Client: How does a small helical protein grip a surface crowded with positively charged arginines and lysines, with histidines and aromatic rings among them? That is the site on my target, a DUF2218 domain-containing protein.

Target sequence: MLESVAVVPTDAAGRYAKQLLSHLGRKVPVEPVPGEPEPAGQLVFGYGVGVVRPTPAGLELRATAGDPEALARLQDVLARHLERFGARRELVVSWGPTSGDAEPVGPAQ

Starting minibinder, 76 residues: QPLTFEEEEALDRAYIVARYERRLRRFGPAALADPDEREYYLEIKRELRRYIRQHGAQARRLARQARREAERAARQ

Consultant: The starting binder faces that helical site mainly with its first two helices, using a mix of acidic and nonpolar side chains. Every structure and binding effect here is computed, not measured. Each mutant changes the binder and is compared with the working design, meaning the best so far.

Client: I only have budget for mutants that improve binding. Does Asp12Ile qualify? Asp12, in helix 1, forms salt bridges with target Arg15 and Arg88 and a hydrogen bond with target Tyr16.

Consultant: It doesn't; predicted binding falls sharply. No reliable bound arrangement emerges, probably because isoleucine can neither balance the arginines' charge nor accept a hydrogen bond.

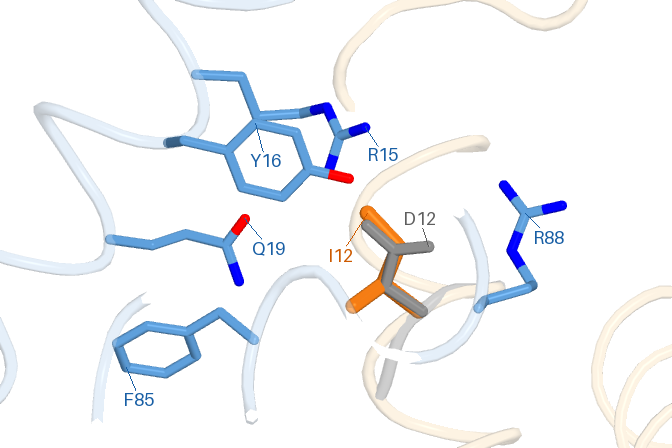
Asp12Ile laid onto the earlier pose, with the old side chain gray, the new one orange, and target residues including Arg15, Tyr16 and Arg88 blue. Here and below, any dashes link polar atoms that lie close in one sampled model; the text goes by what most predictions agree on, which may be fewer bonds.

Client: In helix 2, Asp36 pairs with target Arg80 and Arg84. Does the Asp36Glu mutant retain less affinity than the working design?

Consultant: No, it is predicted to hold more, and Glu36 is carried forward. It keeps the bridge to Arg84 and hydrogen-bonds to target His81. The extra methylene may put the same charge within better reach of its partners.

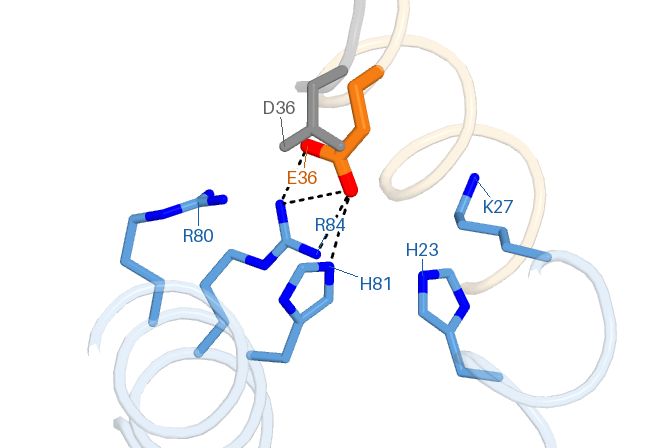
Asp36Glu beside target Arg80, His81 and Arg84.

Client: Should Arg13Met+Glu39Ile be avoided? Arg13 in helix 1 only grazes target Gln19, while Glu39 in helix 2 pairs with target Lys27.

Consultant: Yes, modelled binding drops. Neither new residue keeps a steady hold on the target, and binder Glu47 loses its bridge to target Arg26. Lost charge pairing is a plausible cause, but the two mutations' effects cannot be separated.

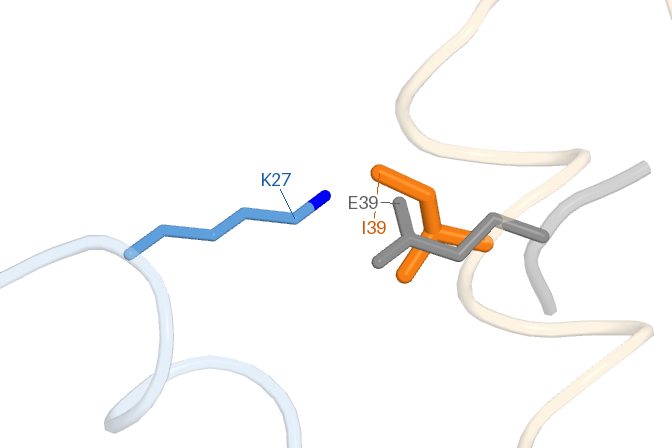
Glu39Ile beside target Lys27.

Client: Tyr40 in helix 2 rests against target His23, Arg84 and Phe85. Does Tyr40Phe favour binding or disfavour it?

Consultant: The prediction favours it, so Phe40 joins the working design. The ring keeps the same neighbours, so contacts alone don't explain the gain. Perhaps tyrosine's hydroxyl gives up water here without finding a good partner.

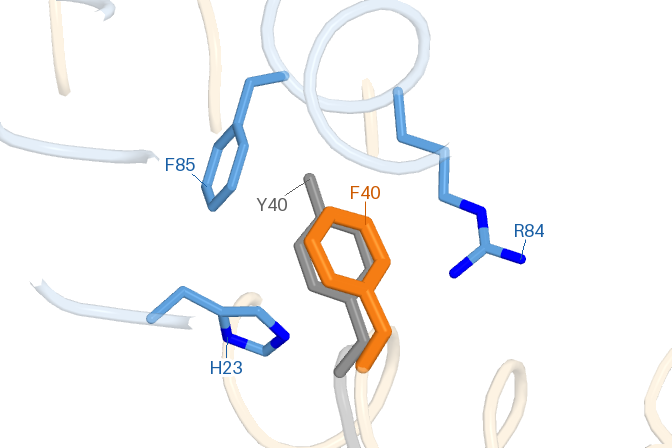
Tyr40Phe among target His23, Arg84 and Phe85.

Client: Tell me whether Glu36Tyr affects binding. Glu36 now bridges target Arg80 and Arg84 and hydrogen-bonds to target His81.

Consultant: It seems to: computed binding weakens greatly. Tyrosine lies against His81 but loses both salt bridges. Binder Glu37 picks up Arg84, and binder Ile16 and Phe40 gain packing, yet these apparently cannot replace a well-placed carboxylate.

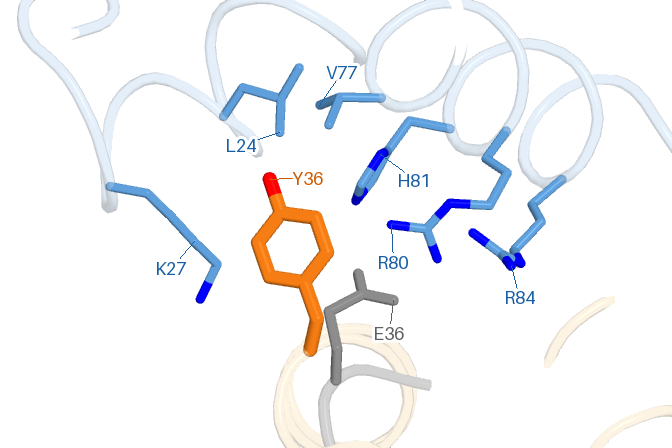
Glu36Tyr near target Lys27, Arg80, His81 and Arg84.

Client: Real talk, is Arg13Pro bad news for binding? That helix 1 arginine hardly reaches target Gln19.

Consultant: Yes, predicted binding suffers badly, and the binder's placement becomes uncertain. Proline lacks the backbone NH that a helix needs for hydrogen bonding, so it probably distorts helix 1 right beside binder Asp12.

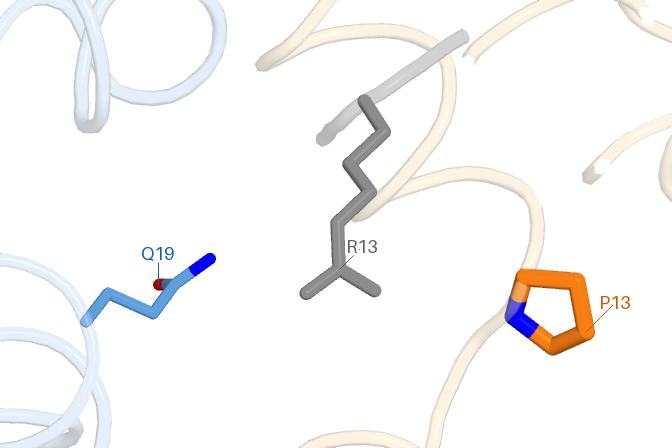
Arg13Pro laid onto the earlier pose, near target Gln19.

Client: Does Leu11Pro+Asp12Arg earn a place in my budget? In helix 1, Leu11 leans on target Arg88, and Asp12 engages target Arg15, Tyr16 and Arg88.

Consultant: It doesn't; expected binding goes far down, with no trustworthy model of the complex. Proline may bend the helix, and arginine would bring positive charge between two target arginines. Either could be enough.

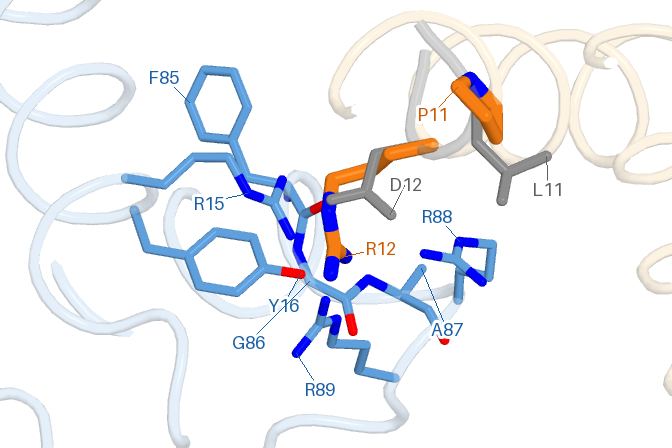
Leu11Pro+Asp12Arg laid onto the earlier pose, near target Arg15, Tyr16 and Arg88.

Client: Phe40 sits against target His23, Arg84 and Phe85. Does Phe40Met leave less affinity than the working design has?

Consultant: Yes, far less is predicted. Methionine touches target Arg80, His81 and Arg84, leaving His23 and Phe85. Binder Glu36 loses its bonds to His81 and Arg84, although other binder residues gain contacts with Arg84. A flexible chain seems a poor substitute for a flat, rigid ring.

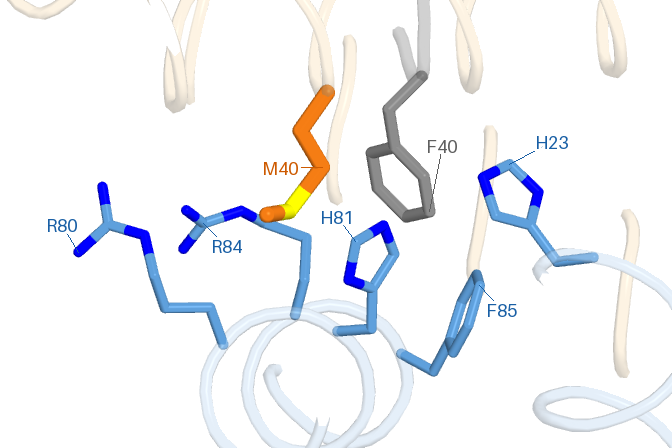
Phe40Met among target His23, Arg80, His81, Arg84 and Phe85.

Client: Near the start of helix 1, Phe5 lies against target Arg15. Should I avoid Phe5Trp?

Consultant: No, it boosts modelled binding, and Trp5 is kept. It reaches target Gly14 and Lys18 as well as Arg15. The larger ring probably covers more of that helix, and the gain comes despite binder Glu39 losing its bridge to target Lys27.

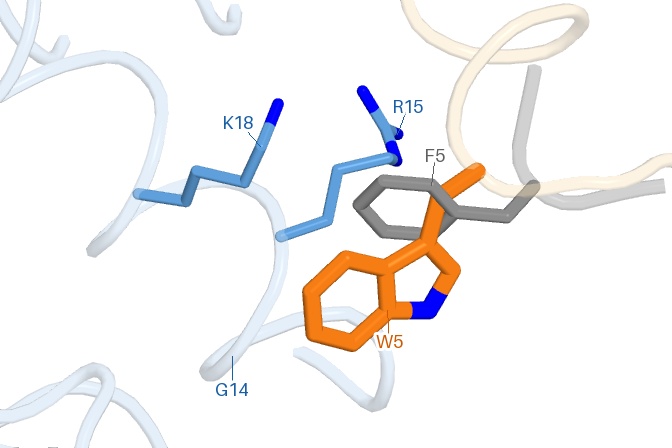
Phe5Trp beside target Gly14, Arg15 and Lys18.

Client: Arg50 in helix 2 has no lasting contact with the target. Does Arg50Ala help binding or hurt it?

Consultant: Neither, the prediction suggests, so Arg50 stays. Alanine finds no partner either, and the position is probably too far from the target to matter.

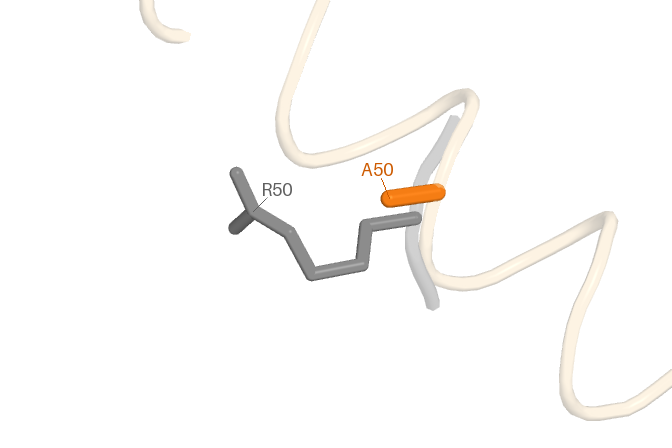
Arg50Ala, with no target residue close enough to draw.

Client: Does Ile44Gln affect how the binder binds? Ile44, in helix 2, just brushes target Phe85.

Consultant: It doesn't appear to in the model, so the working design keeps Ile44. Glutamine brushes Phe85 too, while a few contacts elsewhere come and go. So marginal a contact apparently needs no hydrophobic side chain.

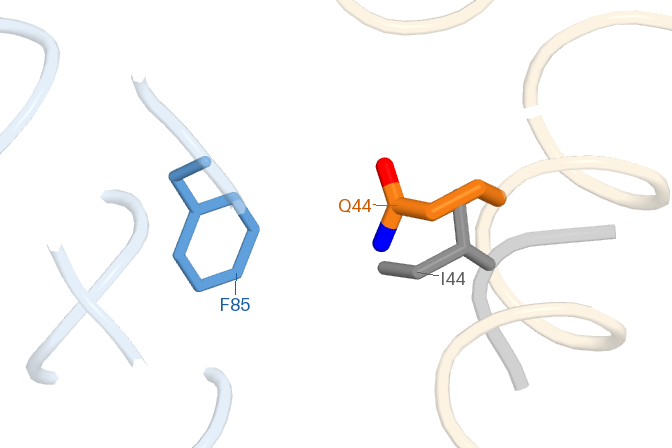
Ile44Gln beside target Phe85.

Client: Glu8 in helix 1 forms salt bridges with target Arg15, Arg88 and Arg89. Is Glu8Phe bad news?

Consultant: Yes, computed binding suffers heavily. Phenylalanine rests on Arg89 but makes none of those bridges, and binder Asp12 also loses its bridge to Arg15. This arginine cluster seems to need a countercharge more than a ring.

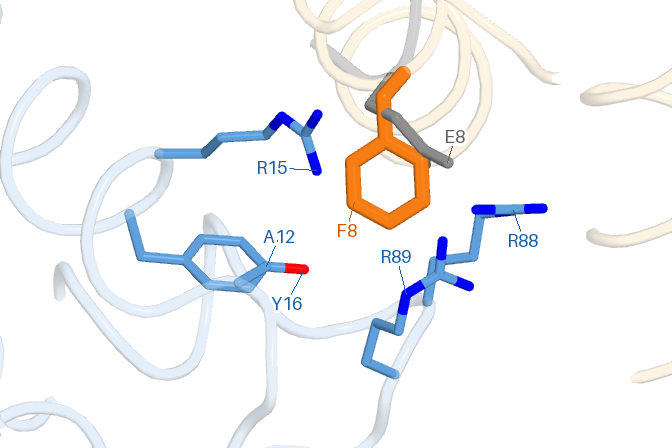
Glu8Phe near target Arg15, Arg88 and Arg89.

Client: Does Arg22Asp qualify as an improvement? Arg22, in helix 1, has no regular partner on the target.

Consultant: It doesn't; predicted binding is flat, and it is left out. Aspartate has no partner either, which suggests that extra negative charge does little unless it meets the site.

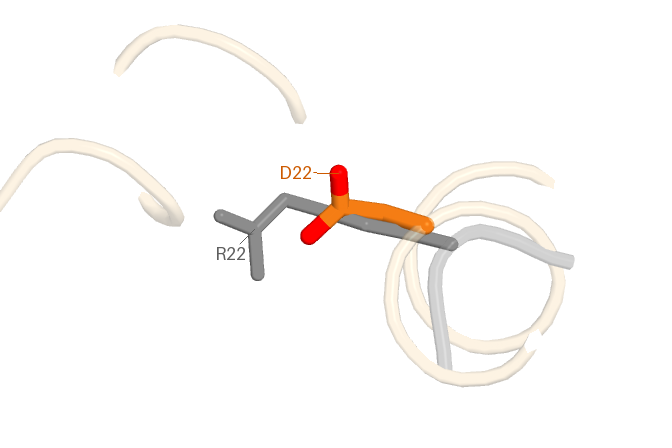
Arg22Asp, with no target residue within drawing range.

Client: Arg19 in helix 1 skims target Ala87, and Glu69 in helix 3 pairs with target Arg88. Does Arg19Lys+Glu69Gln retain less affinity?

Consultant: No, its expected affinity is about the same, and neither mutation is adopted. Lysine still skims Ala87, and glutamine lies against Arg88 without the salt bridge. That bridge may be dispensable because binder Glu8 and Asp12 already pair with Arg88.

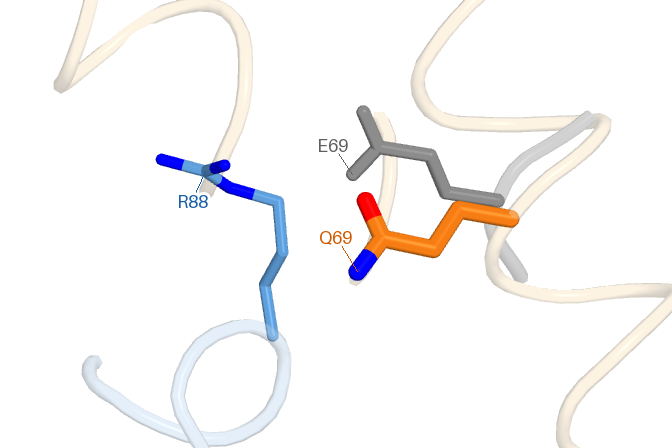
Glu69Gln beside target Arg88.

Client: Should Arg49Glu be avoided? Arg49, in helix 2, makes no consistent target contact.

Consultant: Not necessarily; it is predicted to be neutral, and Arg49 stays. Glutamate does not engage the target either, which probably explains the tolerance. Binder Glu39 regains target Lys27, with no evident benefit.

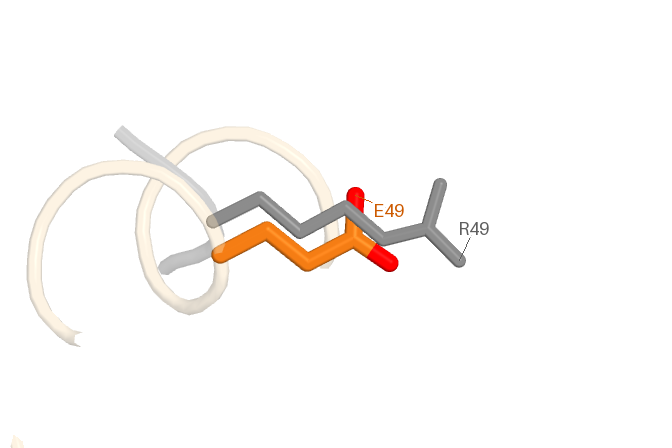
Arg49Glu, with no target residue near enough to show.

Client: Back at Glu36, with its bonds to target Arg80, His81 and Arg84, does Glu36Gln favour binding or disfavour it?

Consultant: It disfavours binding in the model. Glutamine makes only glancing contact with Arg80. Since it has nearly glutamate's shape, the loss suggests that charge matters here as well as reach.

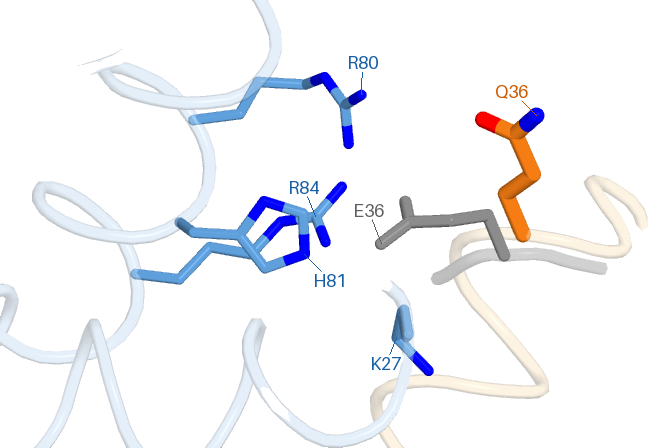
Glu36Gln near target Lys27, Arg80, His81 and Arg84.

Client: Tell me whether Glu43Asp+Ile44Gln affects binding. In helix 2, Glu43 hydrogen-bonds to target His23 and pairs with target Arg26, while Ile44 lightly touches target Phe85.

Consultant: It seems to: predicted binding improves, and both mutations enter the working design. Asp43 keeps the Arg26 bridge and nestles against His23, Gln44 still grazes Phe85, and binder Glu39 regains target Lys27. Because Ile44Gln alone is neutral, the shorter acid probably supplies the gain through a closer fit, though the two may cooperate.

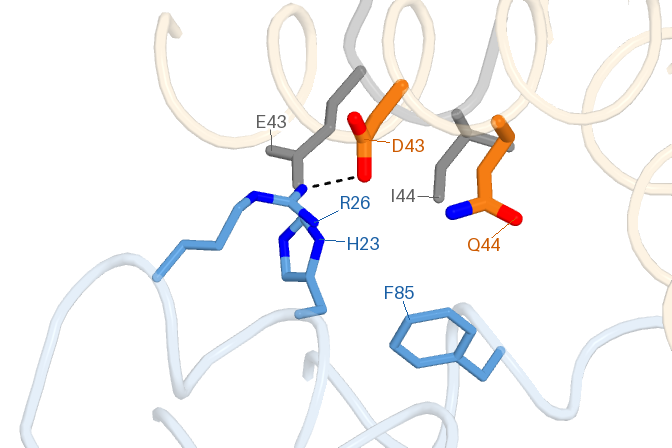
Glu43Asp+Ile44Gln beside target His23, Arg26 and Phe85.

Client: Frankly, is Phe40Leu bad news? It replaces the ring lying against target His23, Arg84 and Phe85.

Consultant: Yes, modelled binding falls steeply. Leucine touches the same residues, so the list of partners doesn't explain it. Taken with the methionine result, it suggests that these flat target groups prefer an aromatic face.

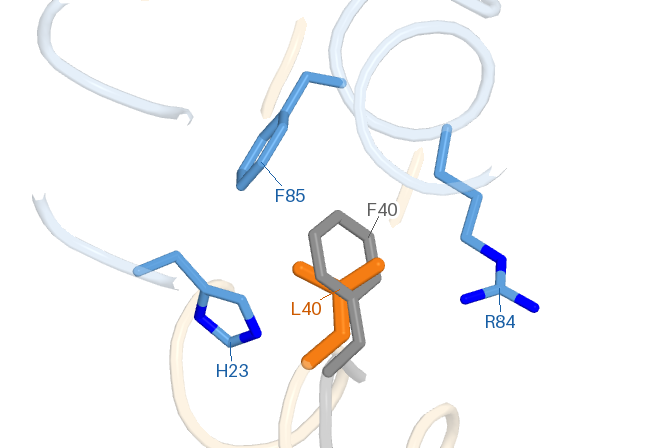
Phe40Leu among target His23, Arg84 and Phe85.

Client: Does Glu36Asp+Phe40Leu qualify for my budget? Glu36 bridges target Arg80 and Arg84 and rests on target His81, while Phe40 meets target His23, Arg84 and Phe85.

Consultant: It doesn't; computed binding goes far down. Asp36 pairs with target Lys27 and Arg80, giving up Arg84, and Leu40 keeps the ring's neighbours. Leucine alone is enough for a large predicted loss, so aspartate's share is unclear.

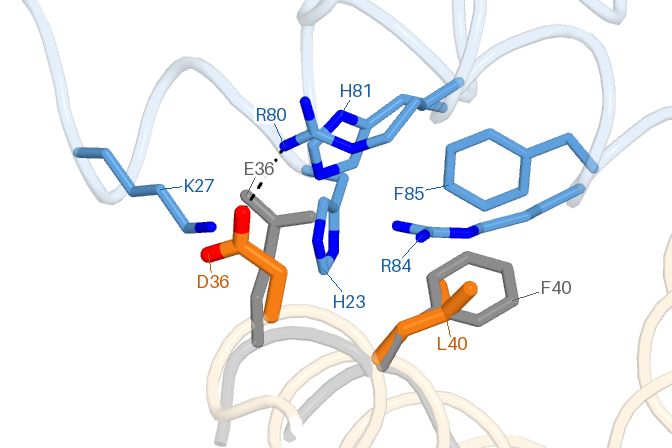
Glu36Asp+Phe40Leu near target His23, Lys27, Arg80, Arg84 and Phe85.

Client: Which design ranks highest overall?

Consultant: The one carrying Phe5Trp+Asp36Glu+Tyr40Phe+Glu43Asp+Ile44Gln. It is predicted to bind far better than the start, with a confidently modelled interface.

Its sequence: QPLTWEEEEALDRAYIVARYERRLRRFGPAALADPEEREFYLDQKRELRRYIRQHGAQARRLARQARREAERAARQ

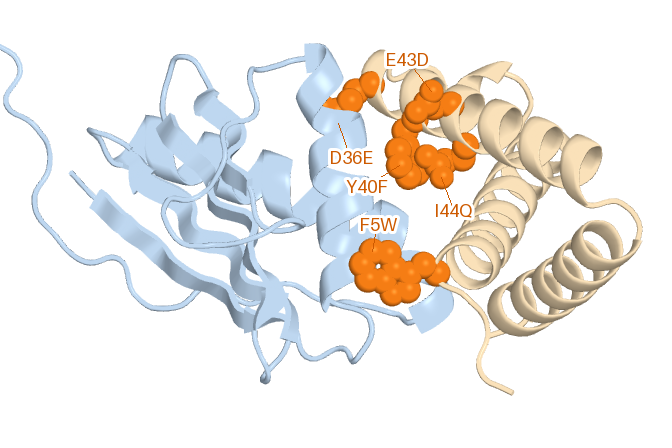
The final complex, with the target pale blue, the binder pale orange and the side chains that differ from the start as orange spheres.

Client: So what does this target want from a binder?

Consultant: The predictions favour acids placed directly against its arginines. On binder helix 1, Glu8 and Asp12 together serve target Arg15, Arg88 and Arg89. On helix 2, length matters too: glutamate is preferred at 36, facing target Arg80, His81 and Arg84, while aspartate at 43, alongside Gln44, suits target His23 and Arg26.

They also favour aromatic rings beside those acids: tryptophan at 5, over target Gly14 and Arg15, and phenylalanine at 40, against target His23, Arg84 and Phe85. They argue against removing the charge at 8, 12 or 36, putting leucine or methionine at 40, or placing proline within helix 1. Removing positive charge away from the site, at 22, 49 or 50, brings no expected gain.